Student: The target is acylphosphatase from Spirochaetales: MDEKNPLKAVHCKIFGIVQGVGFRYSAQAEARRLGLVGWVRNCSDGSVELYAEGSSAQLRQLVVWLHHGPPGAEVERVETKDAKPAGTFQRFSIT

The starting nanobody, numbered sequentially along its chain, is: QVQLQESGGGLVQPGGSLRLSCAASGFAVIDDVMSWVRQAPGEGREWVSYIMAGSTPTYYARSVKGRFTIARDNVKNTLYLLMDSLKSDDTAVYYCARISFDPDHLIAFLHWGQGTQVTVSS

All structures here are computed, so every effect on binding is a prediction rather than a measurement.

What does the first round's change to the binder, H105S, do?

Tutor: His105, in CDR3, rests against the target's Asp82 and hydrogen-bonds to it, while its backbone bonds to the target's Arg60. With serine the modelled interaction gets stronger, and this variant becomes the current lead. Ser105 keeps both bonds without the packing, which suggests that a small polar group is enough here.

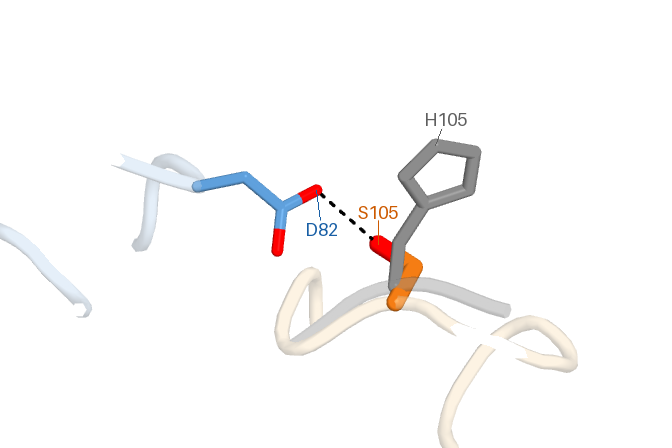
H105S beside the target's Asp82, with the old side chain in gray, the new one in orange and target residues in blue. The close-ups each come from a single predicted structure, whose polar contacts are dashed; some don't hold up in repeat predictions, and the text doesn't count them.

Student: What about I99Q, also in CDR3?

Tutor: Ile99 lies against the target's Val64 and His67. The modelled interaction gets weaker, so isoleucine stays. Glutamine only grazes those residues, and the binder's Leu106 and Ala108 lose their backbone hydrogen bonds to the target's Thr80. Nonpolar packing at position 99 may help seat the rest of the loop.

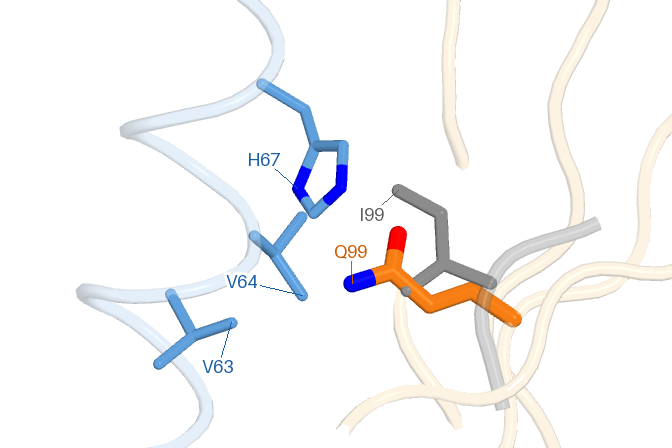
I99Q with the target's Val63, Val64 and His67.

Student: And P57L, in CDR2?

Tutor: Pro57 has no lasting contact with the target. The predicted strength is about the same, and the current lead stands. Leucine makes no lasting contact either. The binder's framework residue Trp47 gives up its packing and hydrogen bond with the target's His67 for a bond to the backbone of the target's Gly69, perhaps an even trade.

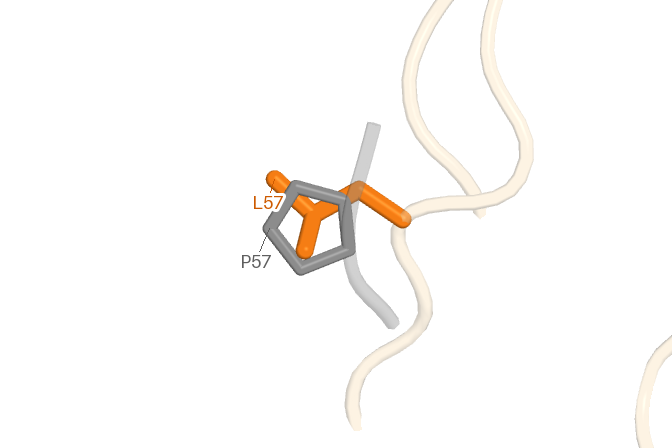
P57L, with no target residue near enough to draw.

Student: What happens with S105P?

Tutor: Ser105 bonds to the target's Asp82 and, through its backbone, to Arg60. Proline makes the modelled interaction much weaker and is dropped. No reliable bound arrangement emerges, but proline lacks both a hydroxyl and a backbone NH, and its ring may distort the loop.

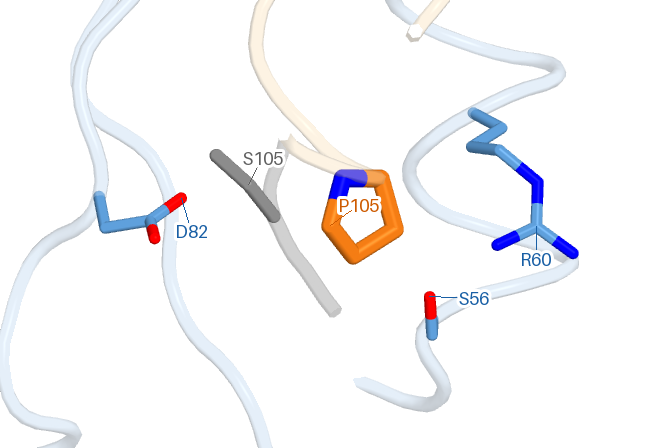
S105P with the target's Ser56, Arg60 and Asp82.

Student: How does D102F fare?

Tutor: Asp102, in CDR3, uses its backbone to hydrogen-bond to the target's Arg60. The modelled interaction weakens sharply, so the change is discarded. The variant's placement is uncertain. Replacing a small charged group with an oily ring might alter the loop's shape.

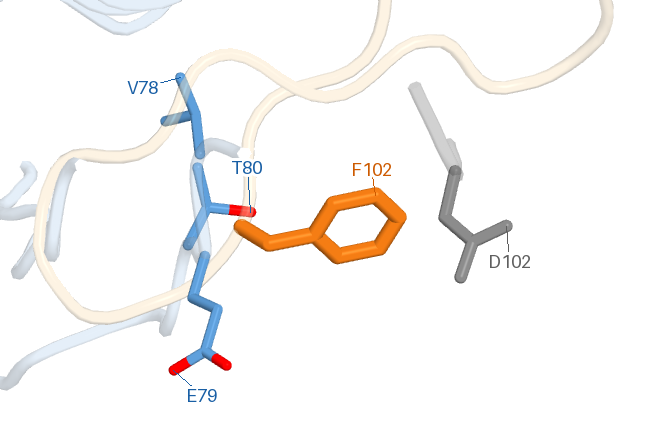
D102F laid onto the earlier design's pose, with the target's Val78, Glu79 and Thr80.

Student: What about P103L, next door?

Tutor: Pro103 only brushes the target's Arg60. With leucine the modelled interaction is far weaker, and proline stays. There is no dependable pose to inspect, but proline restricts the backbone, so its role may be to shape CDR3.

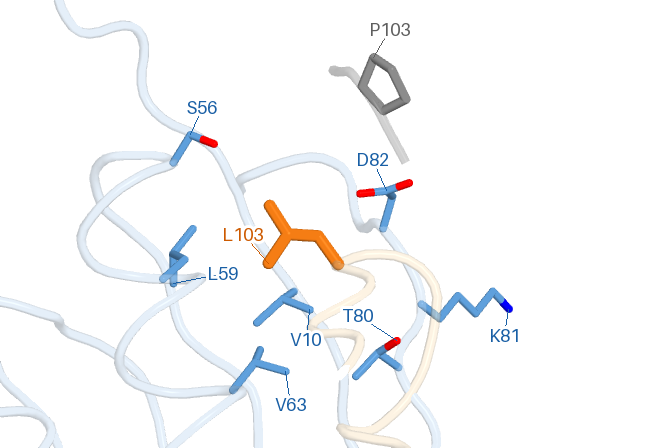
P103L overlaid on the earlier pose, with target residues including Val10, Leu59 and Thr80.

Student: What does F101Y do?

Tutor: Phe101, in CDR3, sits against Arg60, Val63 and Val64 on a target helix. The modelled interaction gets much weaker, leaving the current lead in place. The variant cannot be positioned with confidence. Tyrosine adds only a hydroxyl, which may be hard to accommodate against this largely nonpolar patch.

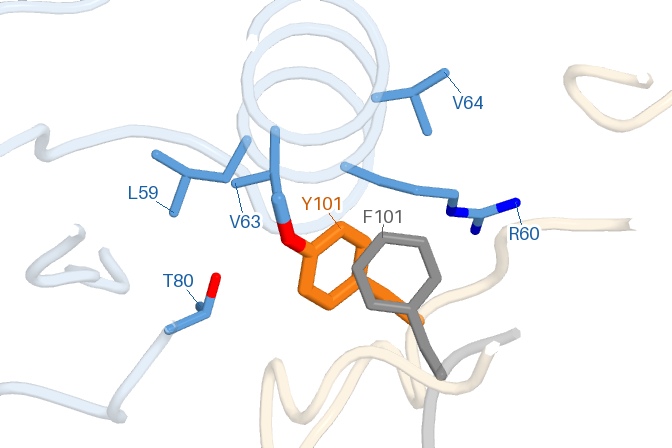
F101Y with the target's Leu59, Arg60, Val63, Val64 and Thr80.

Student: And V33L, in CDR1?

Tutor: Val33 touches the target's Val64. Leucine greatly weakens the modelled interaction and is not kept. It still reaches Val64, but the binder's Met52 no longer does. The longer side chain probably crowds a neighbour that shares the same target residue.

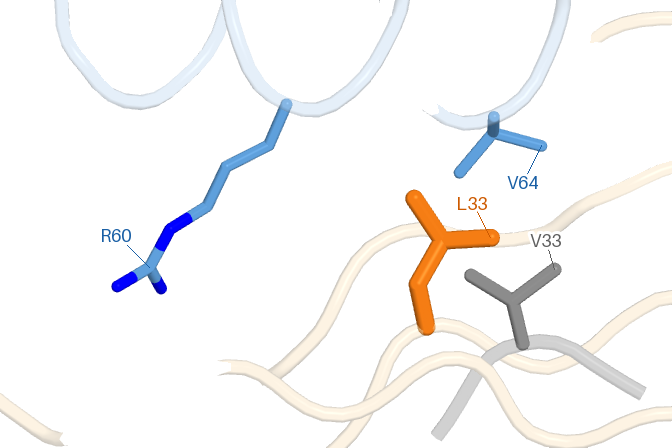
V33L with the target's Arg60 and Val64.

Student: How does D102Y turn out?

Tutor: Asp102 has that backbone bond to the target's Arg60. The modelled interaction becomes far weaker, so aspartate remains. As with phenylalanine, no trustworthy pose results, suggesting that an aromatic ring suits this position poorly even with a polar tip.

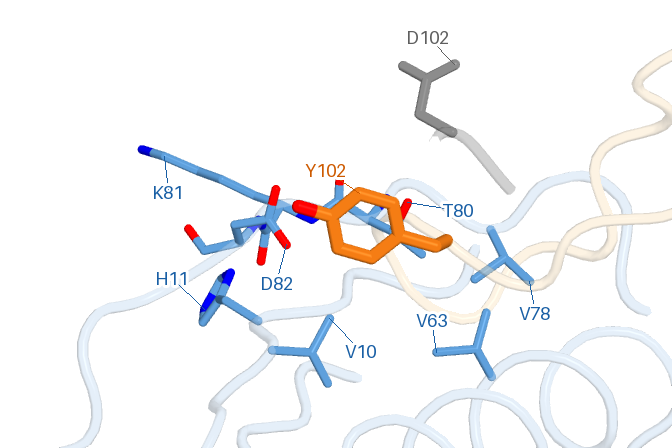
D102Y placed on the earlier pose, with target residues including Val10, Val78 and Thr80.

Student: And P103Y?

Tutor: Pro103 makes just its glancing contact with the target's Arg60. Tyrosine leaves the modelled interaction much weaker and is set aside. Its contacts are uncertain, but an aliphatic and an aromatic replacement now give the same result, consistent with a need for proline's compact, rigid ring.

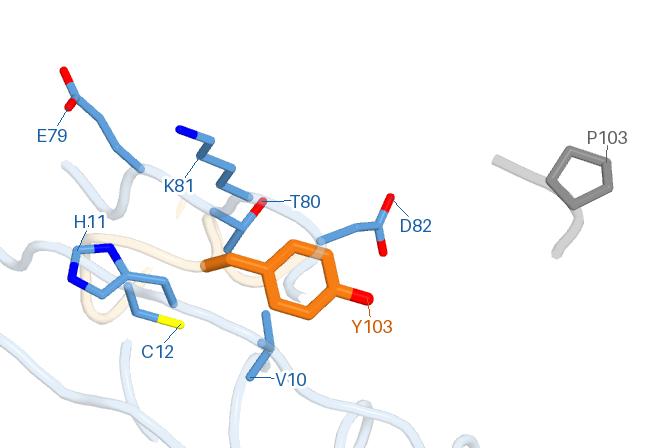
P103Y overlaid on the earlier pose, with target residues including Val10, Cys12 and Thr80.

Student: What comes of D102E?

Tutor: Asp102 still offers its backbone bond to the target's Arg60. In this round the modelled interaction gets stronger, and D102E joins H105S in the current lead. Glu102 loses that bond and only skims Arg60, while the binder's Leu106 now packs against that arginine. Unlike the aromatic replacements, glutamate preserves the negative charge, and its extra length may let the loop settle differently.

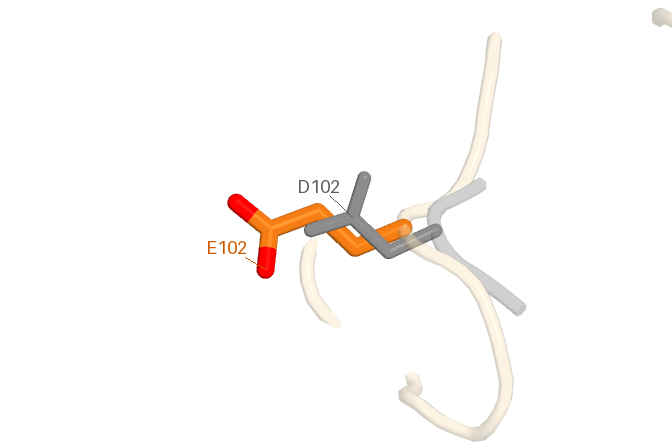
D102E, with no target residue close enough to show.

Student: What about F101V?

Tutor: Phe101 covers the target's Arg60, Val63 and Val64. A much weaker modelled interaction follows, so phenylalanine is retained. The variant finds no convincing pose. Valine is nonpolar too, but probably too short to span the patch.

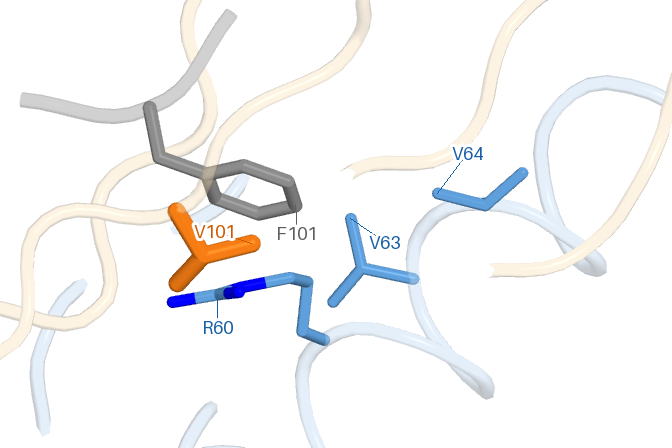
F101V with the target's Arg60, Val63 and Val64.

Student: How does I107T compare?

Tutor: Ile107, in CDR3, lightly touches Thr80, Lys81 and Asp82 on a target strand. Threonine weakens the modelled interaction and is not carried forward. It makes the same faint contacts, but the binder's Leu106 loses its packing against the target's Arg60. A nonpolar residue at 107 may help position that neighbour.

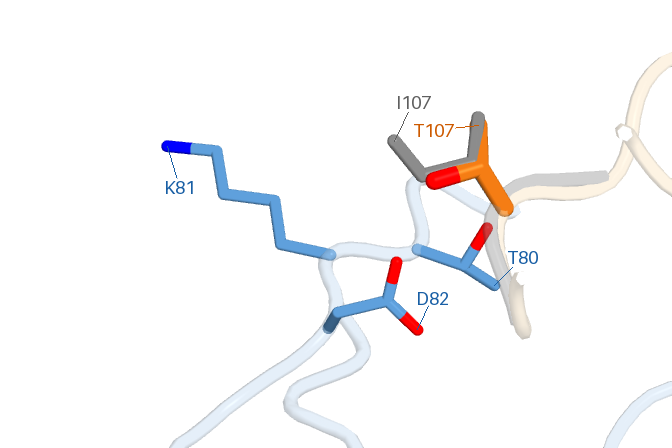
I107T with the target's Thr80, Lys81 and Asp82.

Student: And S105W?

Tutor: Ser105 holds its hydrogen bonds to the target's Arg60 and Asp82. The modelled interaction gets far weaker, and serine stays. No reliable placement is found. Tryptophan is probably too bulky, which fits serine also outperforming histidine.

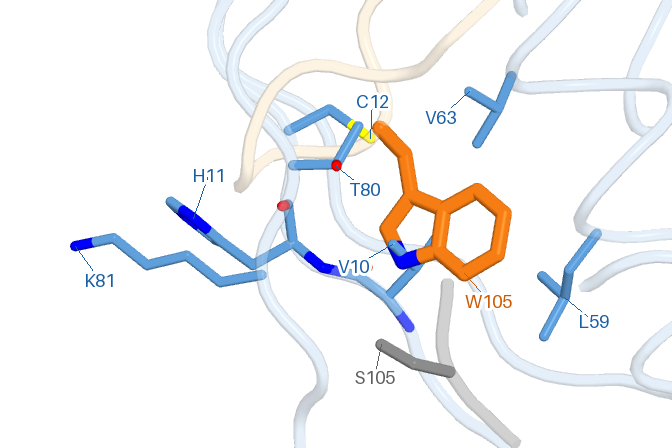
S105W laid onto the earlier pose, with target residues including Val10, Leu59 and Val63.

Student: What does Y50N do in CDR2?

Tutor: Tyr50 leans on the target's Val64 and His68. Asparagine makes the modelled interaction much weaker, so the current lead is unchanged. Asn50 hardly reaches Val64 and misses His68, and the binder's Met52 also loses Val64. The large ring seems to both cover the helix and support neighbouring contacts.

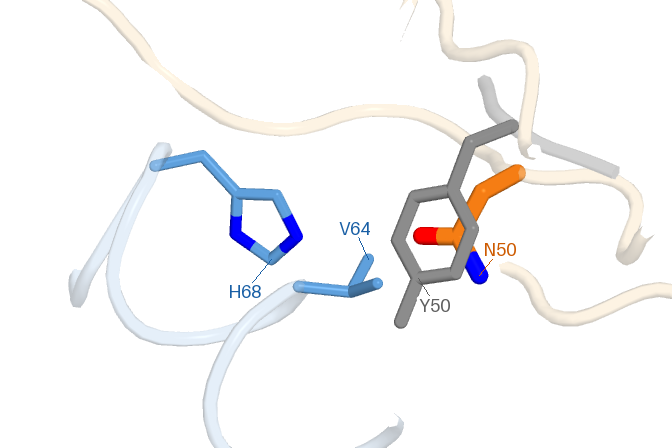
Y50N with the target's Val64 and His68.

Student: What happens with F101Y now that the binder carries Glu102?

Tutor: Phe101 meets the same target residues, Arg60, Val63 and Val64. Again the modelled interaction is far weaker, and the change is dropped. Tyr101 keeps the first two contacts and hydrogen-bonds to Arg60's backbone, but loses Val64. The binder's Arg45 gains a bond to the backbone of the target's Glu76, while its Leu106 comes off Arg60. The added bonds apparently cannot make up for the lost packing.

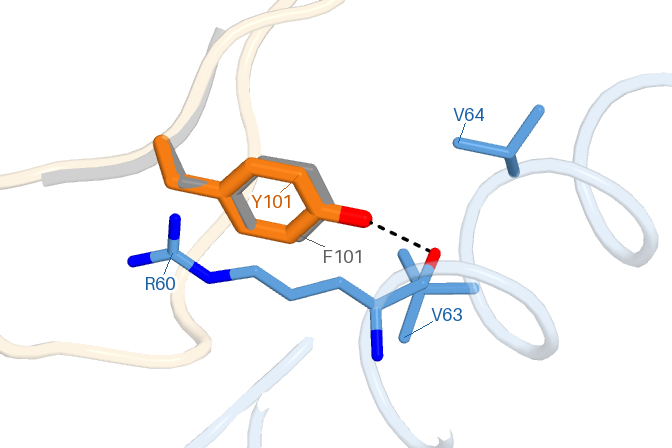
F101Y with the target's Arg60, Val63 and Val64.

Student: And I107V?

Tutor: Ile107 skims the target's Thr80, Lys81 and Asp82. The modelled interaction holds roughly steady, so the current lead keeps isoleucine. Val107 rests against Lys81. Valine resembles threonine in shape, so threonine's cost probably comes from polarity more than size.

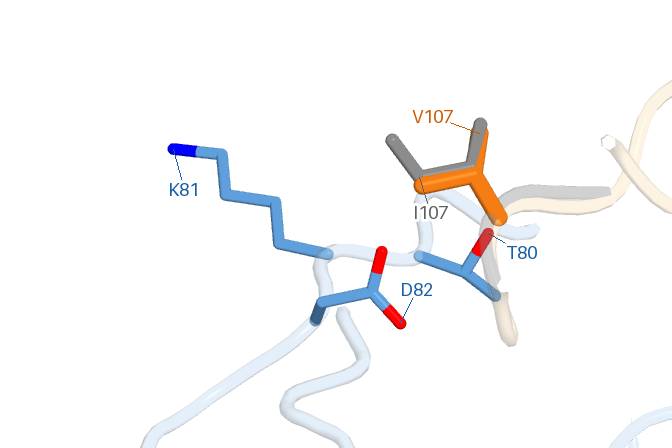
I107V with the target's Thr80, Lys81 and Asp82.

Student: What about F109S?

Tutor: Phe109, in CDR3, makes no persistent contact with the target. Serine strengthens the modelled interaction and enters the current lead. It has no persistent contact either, so the contacts do not explain the gain.

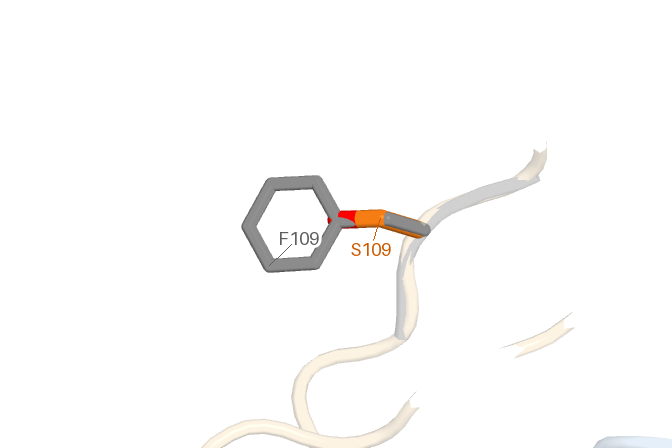
F109S, with no target residue within drawing range.

Student: How does G54N fare?

Tutor: Gly54, in CDR2, has no stable contact with the target. The modelled interaction gets stronger, and the change is kept. Asn54 also lacks a stable contact, though the binder's framework residue Arg45 gains a hydrogen bond to the backbone of the target's Val75. That bond may contribute, but how position 54 would encourage it is unclear.

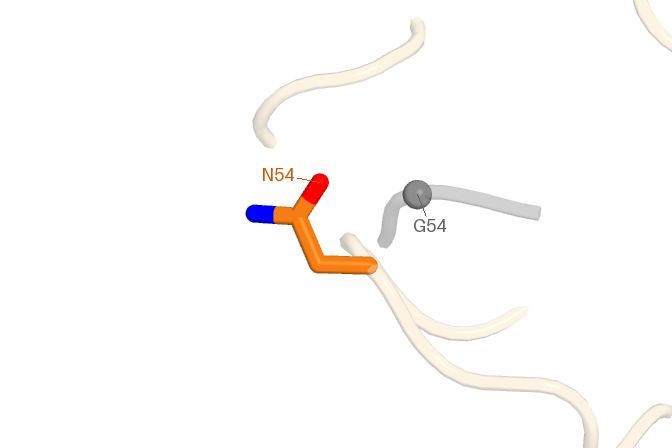
G54N, with no target residue near enough to appear.

Student: Which design is best overall?

Tutor: The one combining G54N, D102E, H105S and F109S. Its modelled interaction is far stronger than the starting design's, and its interface is predicted with confidence.

Its sequence is: QVQLQESGGGLVQPGGSLRLSCAASGFAVIDDVMSWVRQAPGEGREWVSYIMANSTPTYYARSVKGRFTIARDNVKNTLYLLMDSLKSDDTAVYYCARISFEPDSLIASLHWGQGTQVTVSS

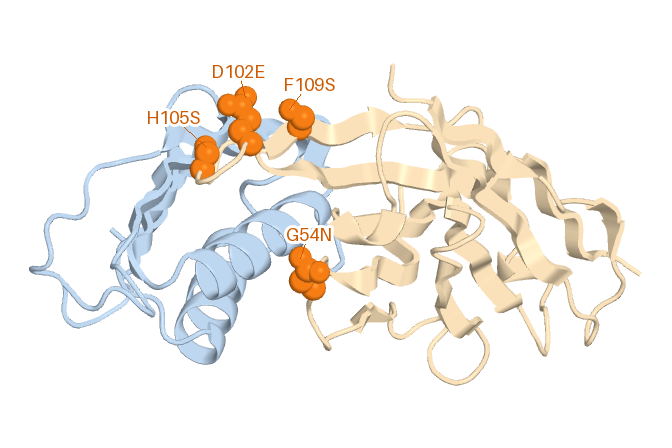
The whole final complex, with the target in pale blue, the binder in pale orange and side chains that differ from the start as orange spheres.

Student: So what does this target want from a binder?

Tutor: The predictions favor closely fitted nonpolar and aromatic side chains over its helix. The binder's Val33, Tyr50, Met52, Ile99 and Phe101 surround the target's Val64, while the binder's Trp47, Tyr50 and Tyr59 meet the target's His68. Beside that patch, the binder's Leu106 lies against the target's Val10, Leu59 and Arg60. The backbones of Leu106 and Ala108 bond to the target strand at Thr80, and Leu106 and a small, polar Ser105 bond to its Asp82.

Around those contacts, the predictions favor a binder with glutamate at 102, proline at 103 and isoleucine or valine at 107, plus asparagine at 54 and serine at 109 for less evident reasons. They argue against aromatics at 102, bulky replacements at 103, and proline or tryptophan at 105. On the face that meets the helix, they disfavor lengthening Val33, putting a polar amide at 50 or 99, and either shrinking Phe101 or giving it a hydroxyl.